The starting design is a 120-residue nanobody modelled against a putative thymidylate synthase from Synechococcales.

Target sequence: MNQRLQAESLLRVFVRGQLASFYWGQFASSLIDLGLSSDESVDVRVETNASSTRLWLTPKRGSERYVAIVHFNGSKLVCVQ

Starting nanobody: QVQLQESGGGLVQAGGSLRLSCAASGSFFEIHAMGWYRQAPGKQRELVAHSIDDLPTKYADSVKGRFTISRDNAKNTVYLQMNSLKPEDTAVYYCNALIEVEPNEFTFYWGQGTQVTVSS

Co-folded model of the target and the binder:
């Protein structure tokens, strides 16, 4: 399975999960809180505060890093992937 | 540019049923979430039911087993089937949606509300 495709799929599900979580009140602080998991081939970091949440996926092999961000600017949720 | 319009409210006797509808209109890419909140006089607005993408639906404990939310994505419409209505279900019911109007930008929209009154 393509490493990029797997990472991009997890990023999309993370973004959708965080949109739902924010809709219900606030961003989730972890993949587990969103009901998500990753395999051991990727290091995962989630940073969350009241106005934004970020997911970094760093594969243990290679130099690529994948990032998704959901940010609330006071009126809109803006997503970067 | 986007509007939510509720319909289906009214007066009904306890034990009766109503079906609420909420249609989204306007220019947008995708509706990610639609749901229903209600607000009784003098109380805070509370969640009734949500339908979010492929996630399991969520219901307030007070309506579980009596209310059913459903969506028709082709019509950009969410429904709330309300059965076994009780006087304490009396409230203004609001449709709510999280909608992608511009690419990767999501905005909350609220309808103007529809009154549901359940008499004993």
């Amino acid at each position: 399975m393509n490493q990029r495709l797997q990472a991009e799929s997890l990023l999309r599900v993370f973004v959708r999960g965080q949109l739902a979580s924010f809709y219900w009140g606030q961003f989730a602080s972890s993949l587990i809180d969103l009901g998500l998991s990753s395999d051991e081939s990727v290091d995962v970091r989630v940073e969350t505060n009241a106005s934004s949440t970020r997911l970094w996926l760093t594969p243990k092999r290679g130099s690529e890093r994948y990032v998704a961000i959901v940010h609330f600017n006071g009126s809109k949720l803006v997503c970067v992937q | 540019q986007v509007q939510l319009q509720e319909s289906g409210g009214g007066l009904v006797q306890a034990g009766g049923s109503l079906r609420l509808s909420c249609a989204a209109s306007g220019s947008f890419f995708e509706i990610h979430a639609m749901g229903w909140y209600r607000q009784a006089p003098g109380k805070q607005r509370e969640l009734v039911a949500h339908s979010i993408d492929d996630l399991p639906t969520k219901y307030a404990d007070s309506v579980k087993g009596r209310f059913t939310i459903s969506r028709d994505n082709a019509k950009n419409t969410v429904y709330l089937q309300m059965n076994s209505l009780k006087p304490e279900d009396t409230a203004v019911y609001y449709c709510n949606a999280l909608i992608e109007v511009e690419p990767n930008e999501f905005t909350f929209y609220w309808g103007q509300g529809t009154q549901v009154t359940v008499s004993s």

Numbering runs sequentially along each chain, without an antibody scheme. Every structure and every effect on binding here is a computational prediction, not a measurement.

CDR1 and CDR2 sit against a helical face of the target bearing R16, A20, Y23 and W24. CDR3 covers the neighbouring L19, F22 and Y23 and runs alongside a target strand, making backbone hydrogen bonds with L77 and C79. Each trial alters the parent sequence, meaning the best nanobody so far.

## Trial 1: E105P

Binder E105, in CDR3, lies against target K76 and V78 and forms a salt bridge with K76. The E105P change seems to hurt predicted binding badly. No reliable complex emerges. Proline removes the charge and probably distorts the backbone where it pairs with the target strand.

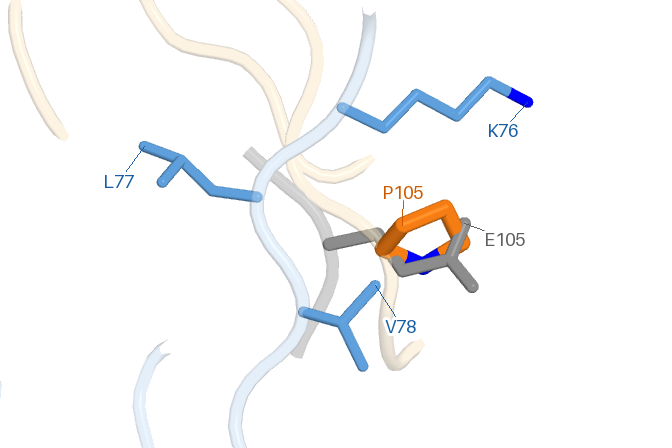
E105P beside target K76, L77 and V78, with the old side chain gray, the new one orange and target residues blue. Each close-up shows one of several predicted models, with close polar atoms joined by dashes; only those that persist from model to model count as bonds in the text.

## Trial 2: F106R

Binder F106 contacts target L19, L77 and C79, and its backbone hydrogen-bonds with that of L77. In the computational screen, F106R is predicted to weaken binding. The nanobody cannot be placed with confidence, plausibly because a charged side chain suits this hydrophobic patch poorly.

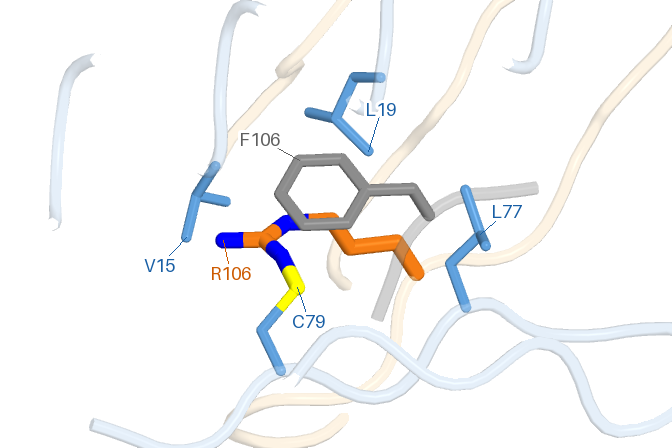
F106R with target L19, L77 and C79.

## Trial 3: F106Y

F106Y adds a hydroxyl to the same ring over target L19, L77 and C79. Against the parent sequence, predicted binding is stronger, and F106Y is carried forward. Tyrosine keeps L19, C79 and the backbone bond but no longer packs against L77. These contacts do not explain the gain.

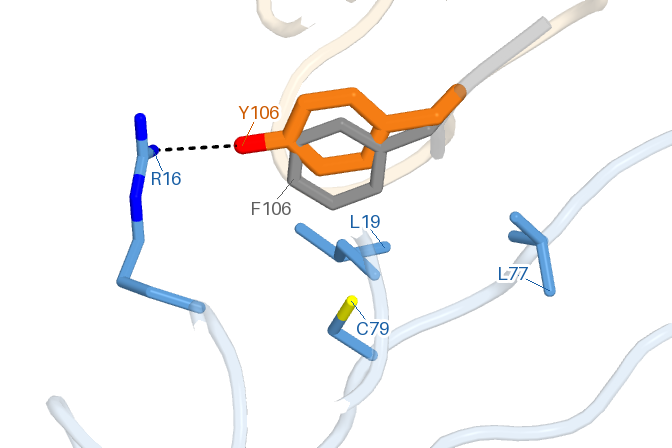
F106Y with target R16, L19, L77 and C79.

## Trial 4: H50L/K58V

In CDR2, H50 rests on target Y23 and W24, and K58 on W24. If the binder undergoes H50L/K58V, the complex is expected to form less readily. Both new residues keep the same partners. The branched side chains may fit those rings less well, though neither can be singled out.

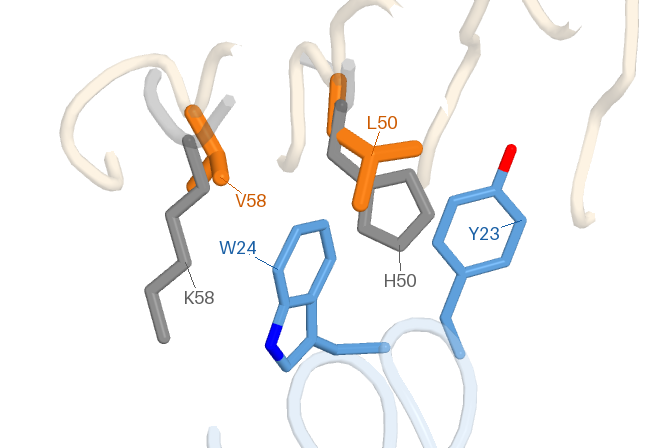
H50L/K58V with target Y23 and W24.

## Trial 5: G35L

G35, in CDR1, hydrogen-bonds to target Y23 through its backbone. The G35L substitution sharply reduces predicted affinity. There is no dependable pose to inspect, but leucine probably takes up room needed for Y23 to approach the binder's backbone.

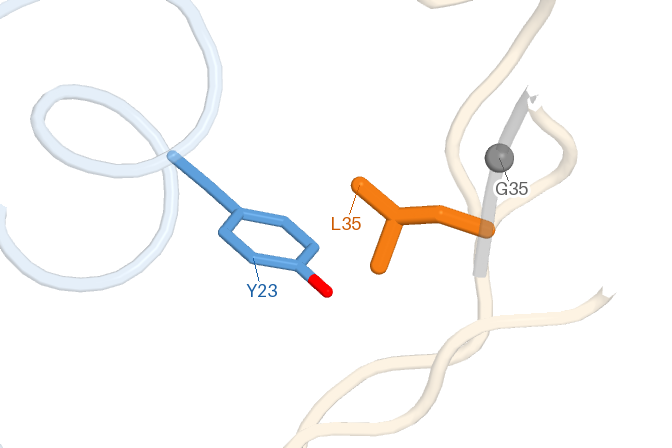
G35L with target Y23.

## Trial 6: I52W

I52, in CDR2, sits against target A20 and Y23. For the I52W variant, computed binding is far weaker than that of the parent sequence. Tryptophan keeps both partners and adds target L19, and binder Y106 gains packing with L77. However, binder E30 and H32 lose their hold on target R16, suggesting that the bulky indole displaces CDR1.

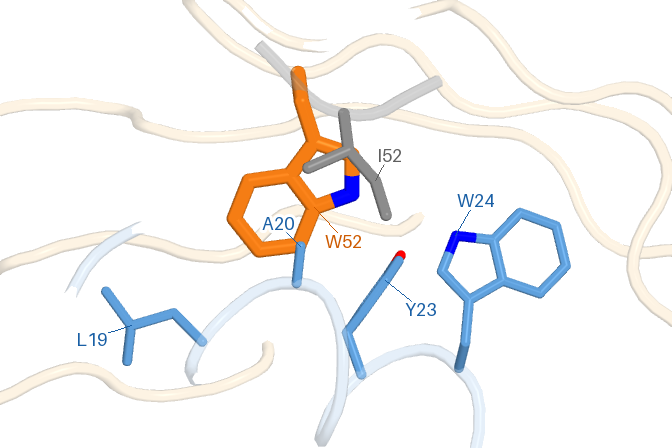
I52W with target L19, A20, Y23 and W24.

## Trial 7: L98K/T107G

In CDR3, L98 contacts target Y23 and L77, while T107 only grazes target S75 and K76. The L98K/T107G change seems to do serious harm to predicted binding. The pose becomes uncertain. Lysine may disrupt hydrophobic packing and glycine may loosen the loop, but their effects cannot be separated.

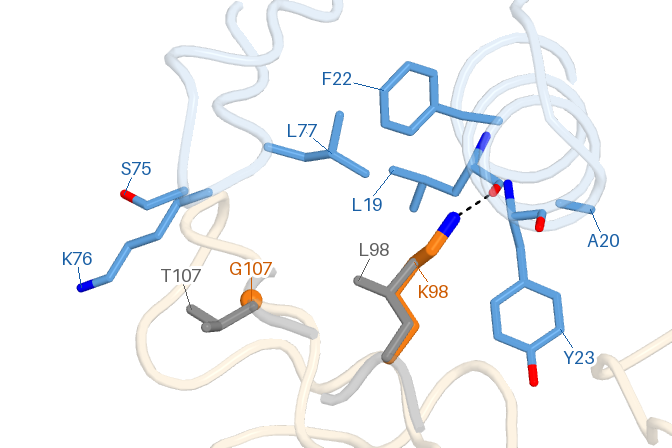
L98K/T107G with target Y23, S75, K76 and L77.

## Trial 8: A33T

A33, in CDR1, touches target Y23. A33T is predicted to leave binding about unchanged, so the parent sequence stays. Threonine still meets Y23, though binder I52 no longer does, and binder H32 trades its hydrogen bonds to target R16 and A20 for packing with A20. A little extra bulk appears tolerable.

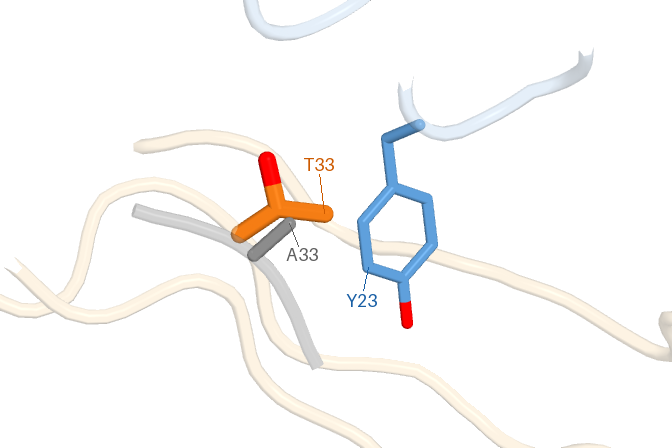
A33T with target Y23.

## Trial 9: L98I

L98I moves the branch point of the binder side chain lying against target Y23 and L77. Compared with the parent sequence, modelled binding is much weaker. No trustworthy pose results. Since size and hydrophobicity hardly change, leucine's shape is probably what matters.

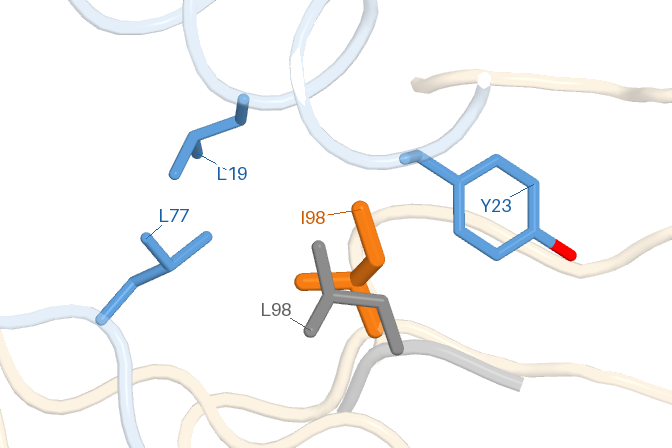
L98I with target L19, Y23 and L77.

## Trial 10: D53F/Y106F

D53, in CDR2, forms a salt bridge with target R16, and binder Y106 covers target L19 and C79. With D53F/Y106F, the complex is expected to form less readily. F106 regains packing with target L77, but F53 merely brushes R16, and binder E30 and H32 both lose that arginine. Reversing the earlier tyrosine gain probably contributes, and the disruption around R16 may add to it.

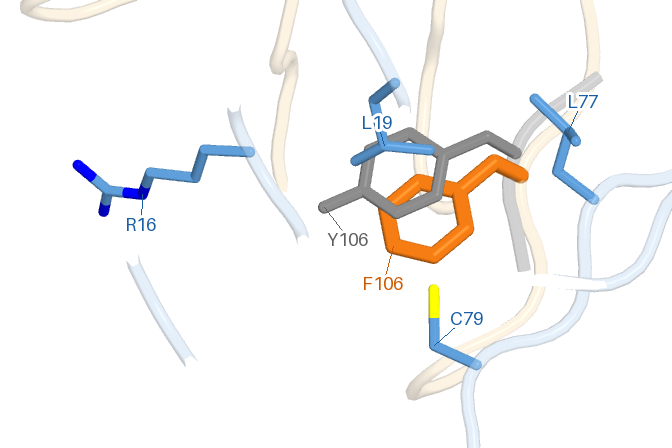
Y106F with target R16, L19, L77 and C79.

## Trial 11: K58Y/F108K

Binder K58 leans on target W24, while F108, in CDR3, nestles against target F22, Y23 and L77. The K58Y/F108K substitutions reduce predicted affinity. Y58 finds no steady partner, K108 keeps only Y23, and binder H32 loses its hydrogen bond to target A20. Lost packing at either substituted position could be responsible.

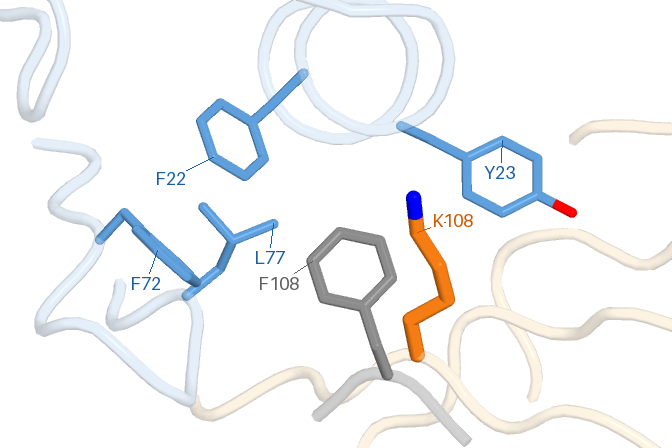
F108K with target F22, Y23, F72 and L77.

## Trial 12: A33I

A33I enlarges the binder's small side chain next to target Y23. This variant's computed binding is weaker than that of the parent sequence. Isoleucine reaches target A20 as well as Y23, and binder Y37 and Y106 gain packing. Meanwhile binder H32 loses its hydrogen bond to A20, I52 its contact with Y23, and D53 its salt bridge. The larger residue probably crowds its neighbours.

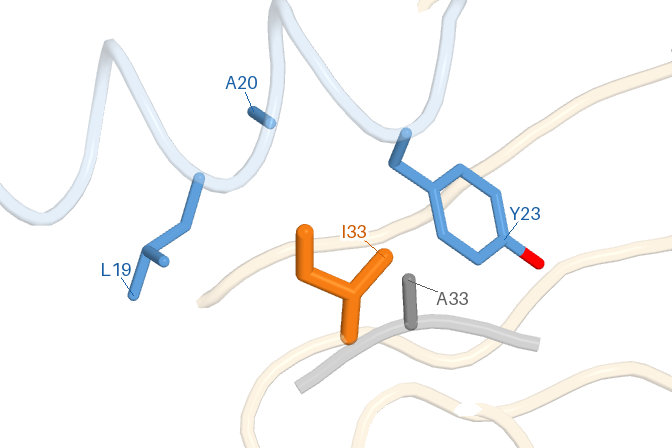
A33I with target L19, A20 and Y23.

## Trial 13: L55F/K58R

In CDR2, L55 scarcely reaches target A20, and K58 lies on target W24. The L55F/K58R change seems to help predicted binding, and both substitutions join F106Y in the parent sequence. F55 now covers target G17 and A20, while R58 stays on W24. Those small helix residues plausibly leave room for a flat ring, and arginine often stacks well on tryptophan, so either substitution could supply the gain.

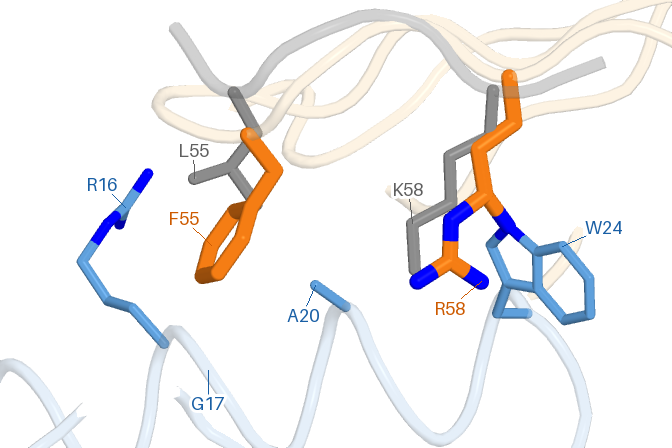
L55F/K58R with target G17, A20 and W24.

## Trial 14: H32F

In the new parent sequence, H32 of CDR1 touches target L19 and hydrogen-bonds to the backbone of A20. H32F is predicted to strengthen binding greatly, and it is carried forward. Phenylalanine packs against target R16, L19 and A20. This broader nonpolar contact apparently outweighs losing both the hydrogen bond and binder D53's salt bridge with R16.

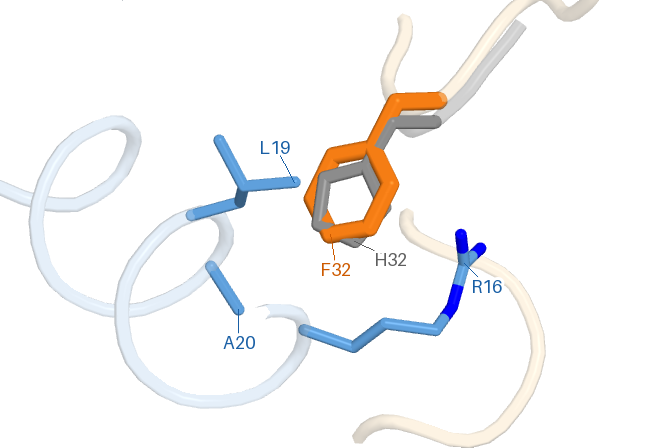
H32F with target R16, L19 and A20.

## Trial 15: L98I

L98I is now tried on the updated parent sequence, where L98 still contacts target Y23 and L77. Against that parent, predicted binding is weaker. Isoleucine keeps Y23 but misses L77, and binder F108 loses Y23. This supports the idea that leucine's shape lets it span helix and strand.

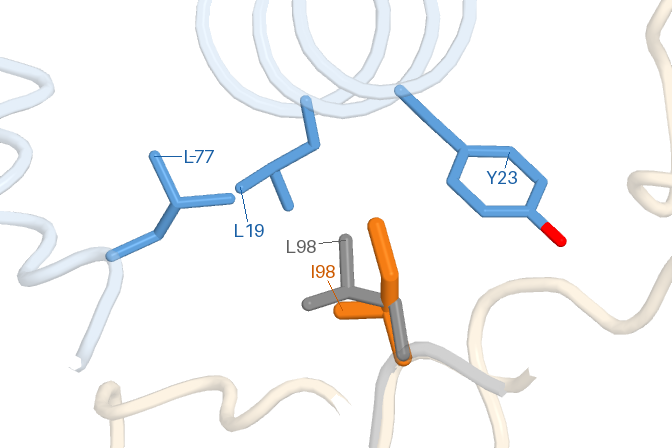
L98I with target L19, Y23 and L77.

## Trial 16: Y106D

Binder Y106 lies over target L19 and C79, its backbone paired with L77. If the binder undergoes Y106D, the complex is expected to form far less readily. Only the backbone bond survives. Strand pairing evidently cannot make up for replacing a ring with a short, charged group on this hydrophobic patch.

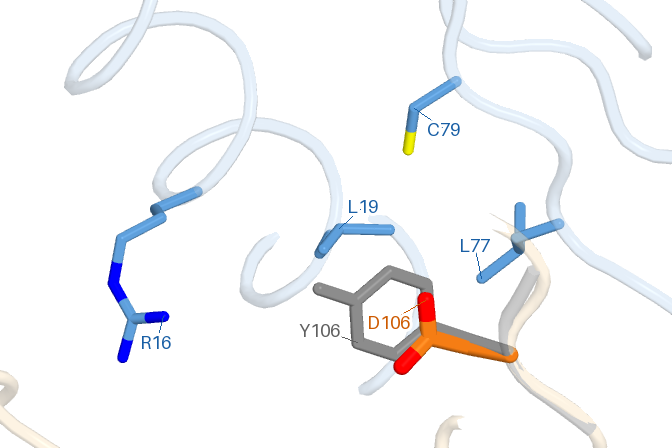
Y106D with target R16, L19, L77 and C79.

## Trial 17: A33I

Binder A33 still touches target Y23, now with F32 as its neighbour. The A33I substitution reduces predicted affinity here too. Isoleucine adds target A20, but binder G35 and I52 lose their contacts with Y23, and F55 loses A20. Crowding again seems the likely cause.

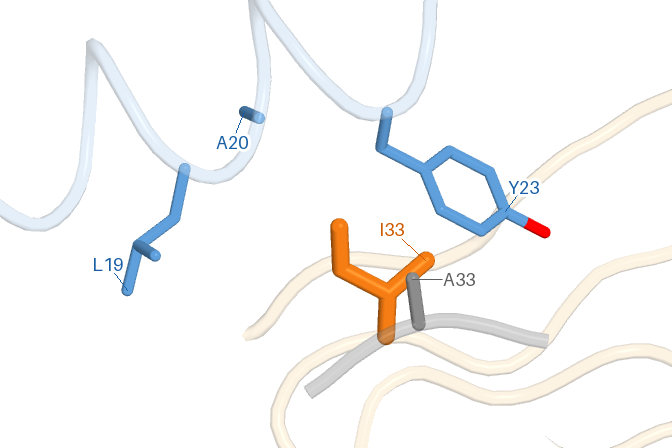
A33I with target L19, A20 and Y23.

## Trial 18: L98E

L98E puts a carboxylate where the binder's leucine meets target Y23 and L77. This variant's modelled binding is weaker than that of the parent sequence. Glutamate retains only Y23, and it probably lacks the nonpolar tip needed to pack against L77.

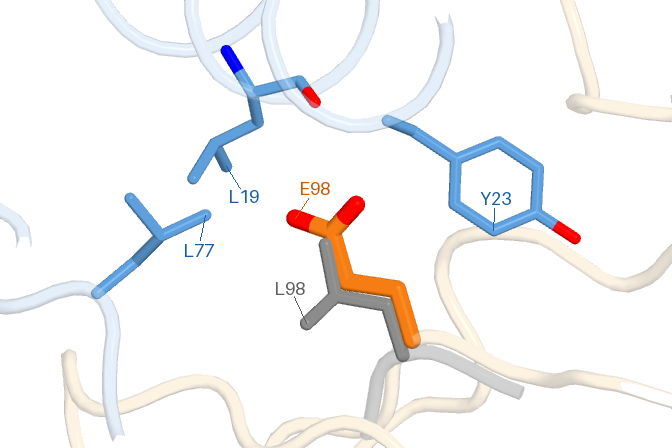
L98E with target L19, Y23 and L77.

## The resulting design

The best design carries H32F/L55F/K58R/F106Y. It is predicted to bind far better than the starting nanobody, and its interface is modelled with confidence.

Final sequence: QVQLQESGGGLVQAGGSLRLSCAASGSFFEIFAMGWYRQAPGKQRELVAHSIDDFPTRYADSVKGRFTISRDNAKNTVYLQMNSLKPEDTAVYYCNALIEVEPNEYTFYWGQGTQVTVSS

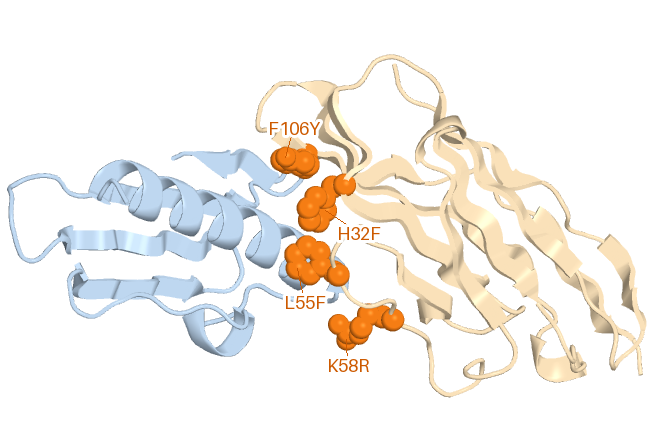
The final complex, with the target pale blue, the binder pale orange and side chains that differ from the start as orange spheres.

## What this target wants

The predictions favor a binder that lays aromatic rings on the target helix while CDR3 pairs with the adjacent strand. Binder position 32 does best with phenylalanine against target R16, L19 and A20, and position 106 needs a ring over target L19 and C79, preferably tyrosine. Binder F55 and R58 are favored as a pair, covering target G17, A20 and W24.

Around target Y23, fit appears to matter more than added bulk. The favored binder has glycine at 35, alanine or threonine at 33, isoleucine at 52 and specifically leucine at 98. It also retains H50 and F108, although neither is tested alone, and the salt bridges from E30 to target R16 and from E105 to target K76.

The predictions argue against proline at binder position 105, charge at 98 or 106, and larger hydrophobic side chains at 33, 35 or 52, where a new contact can cost several existing ones.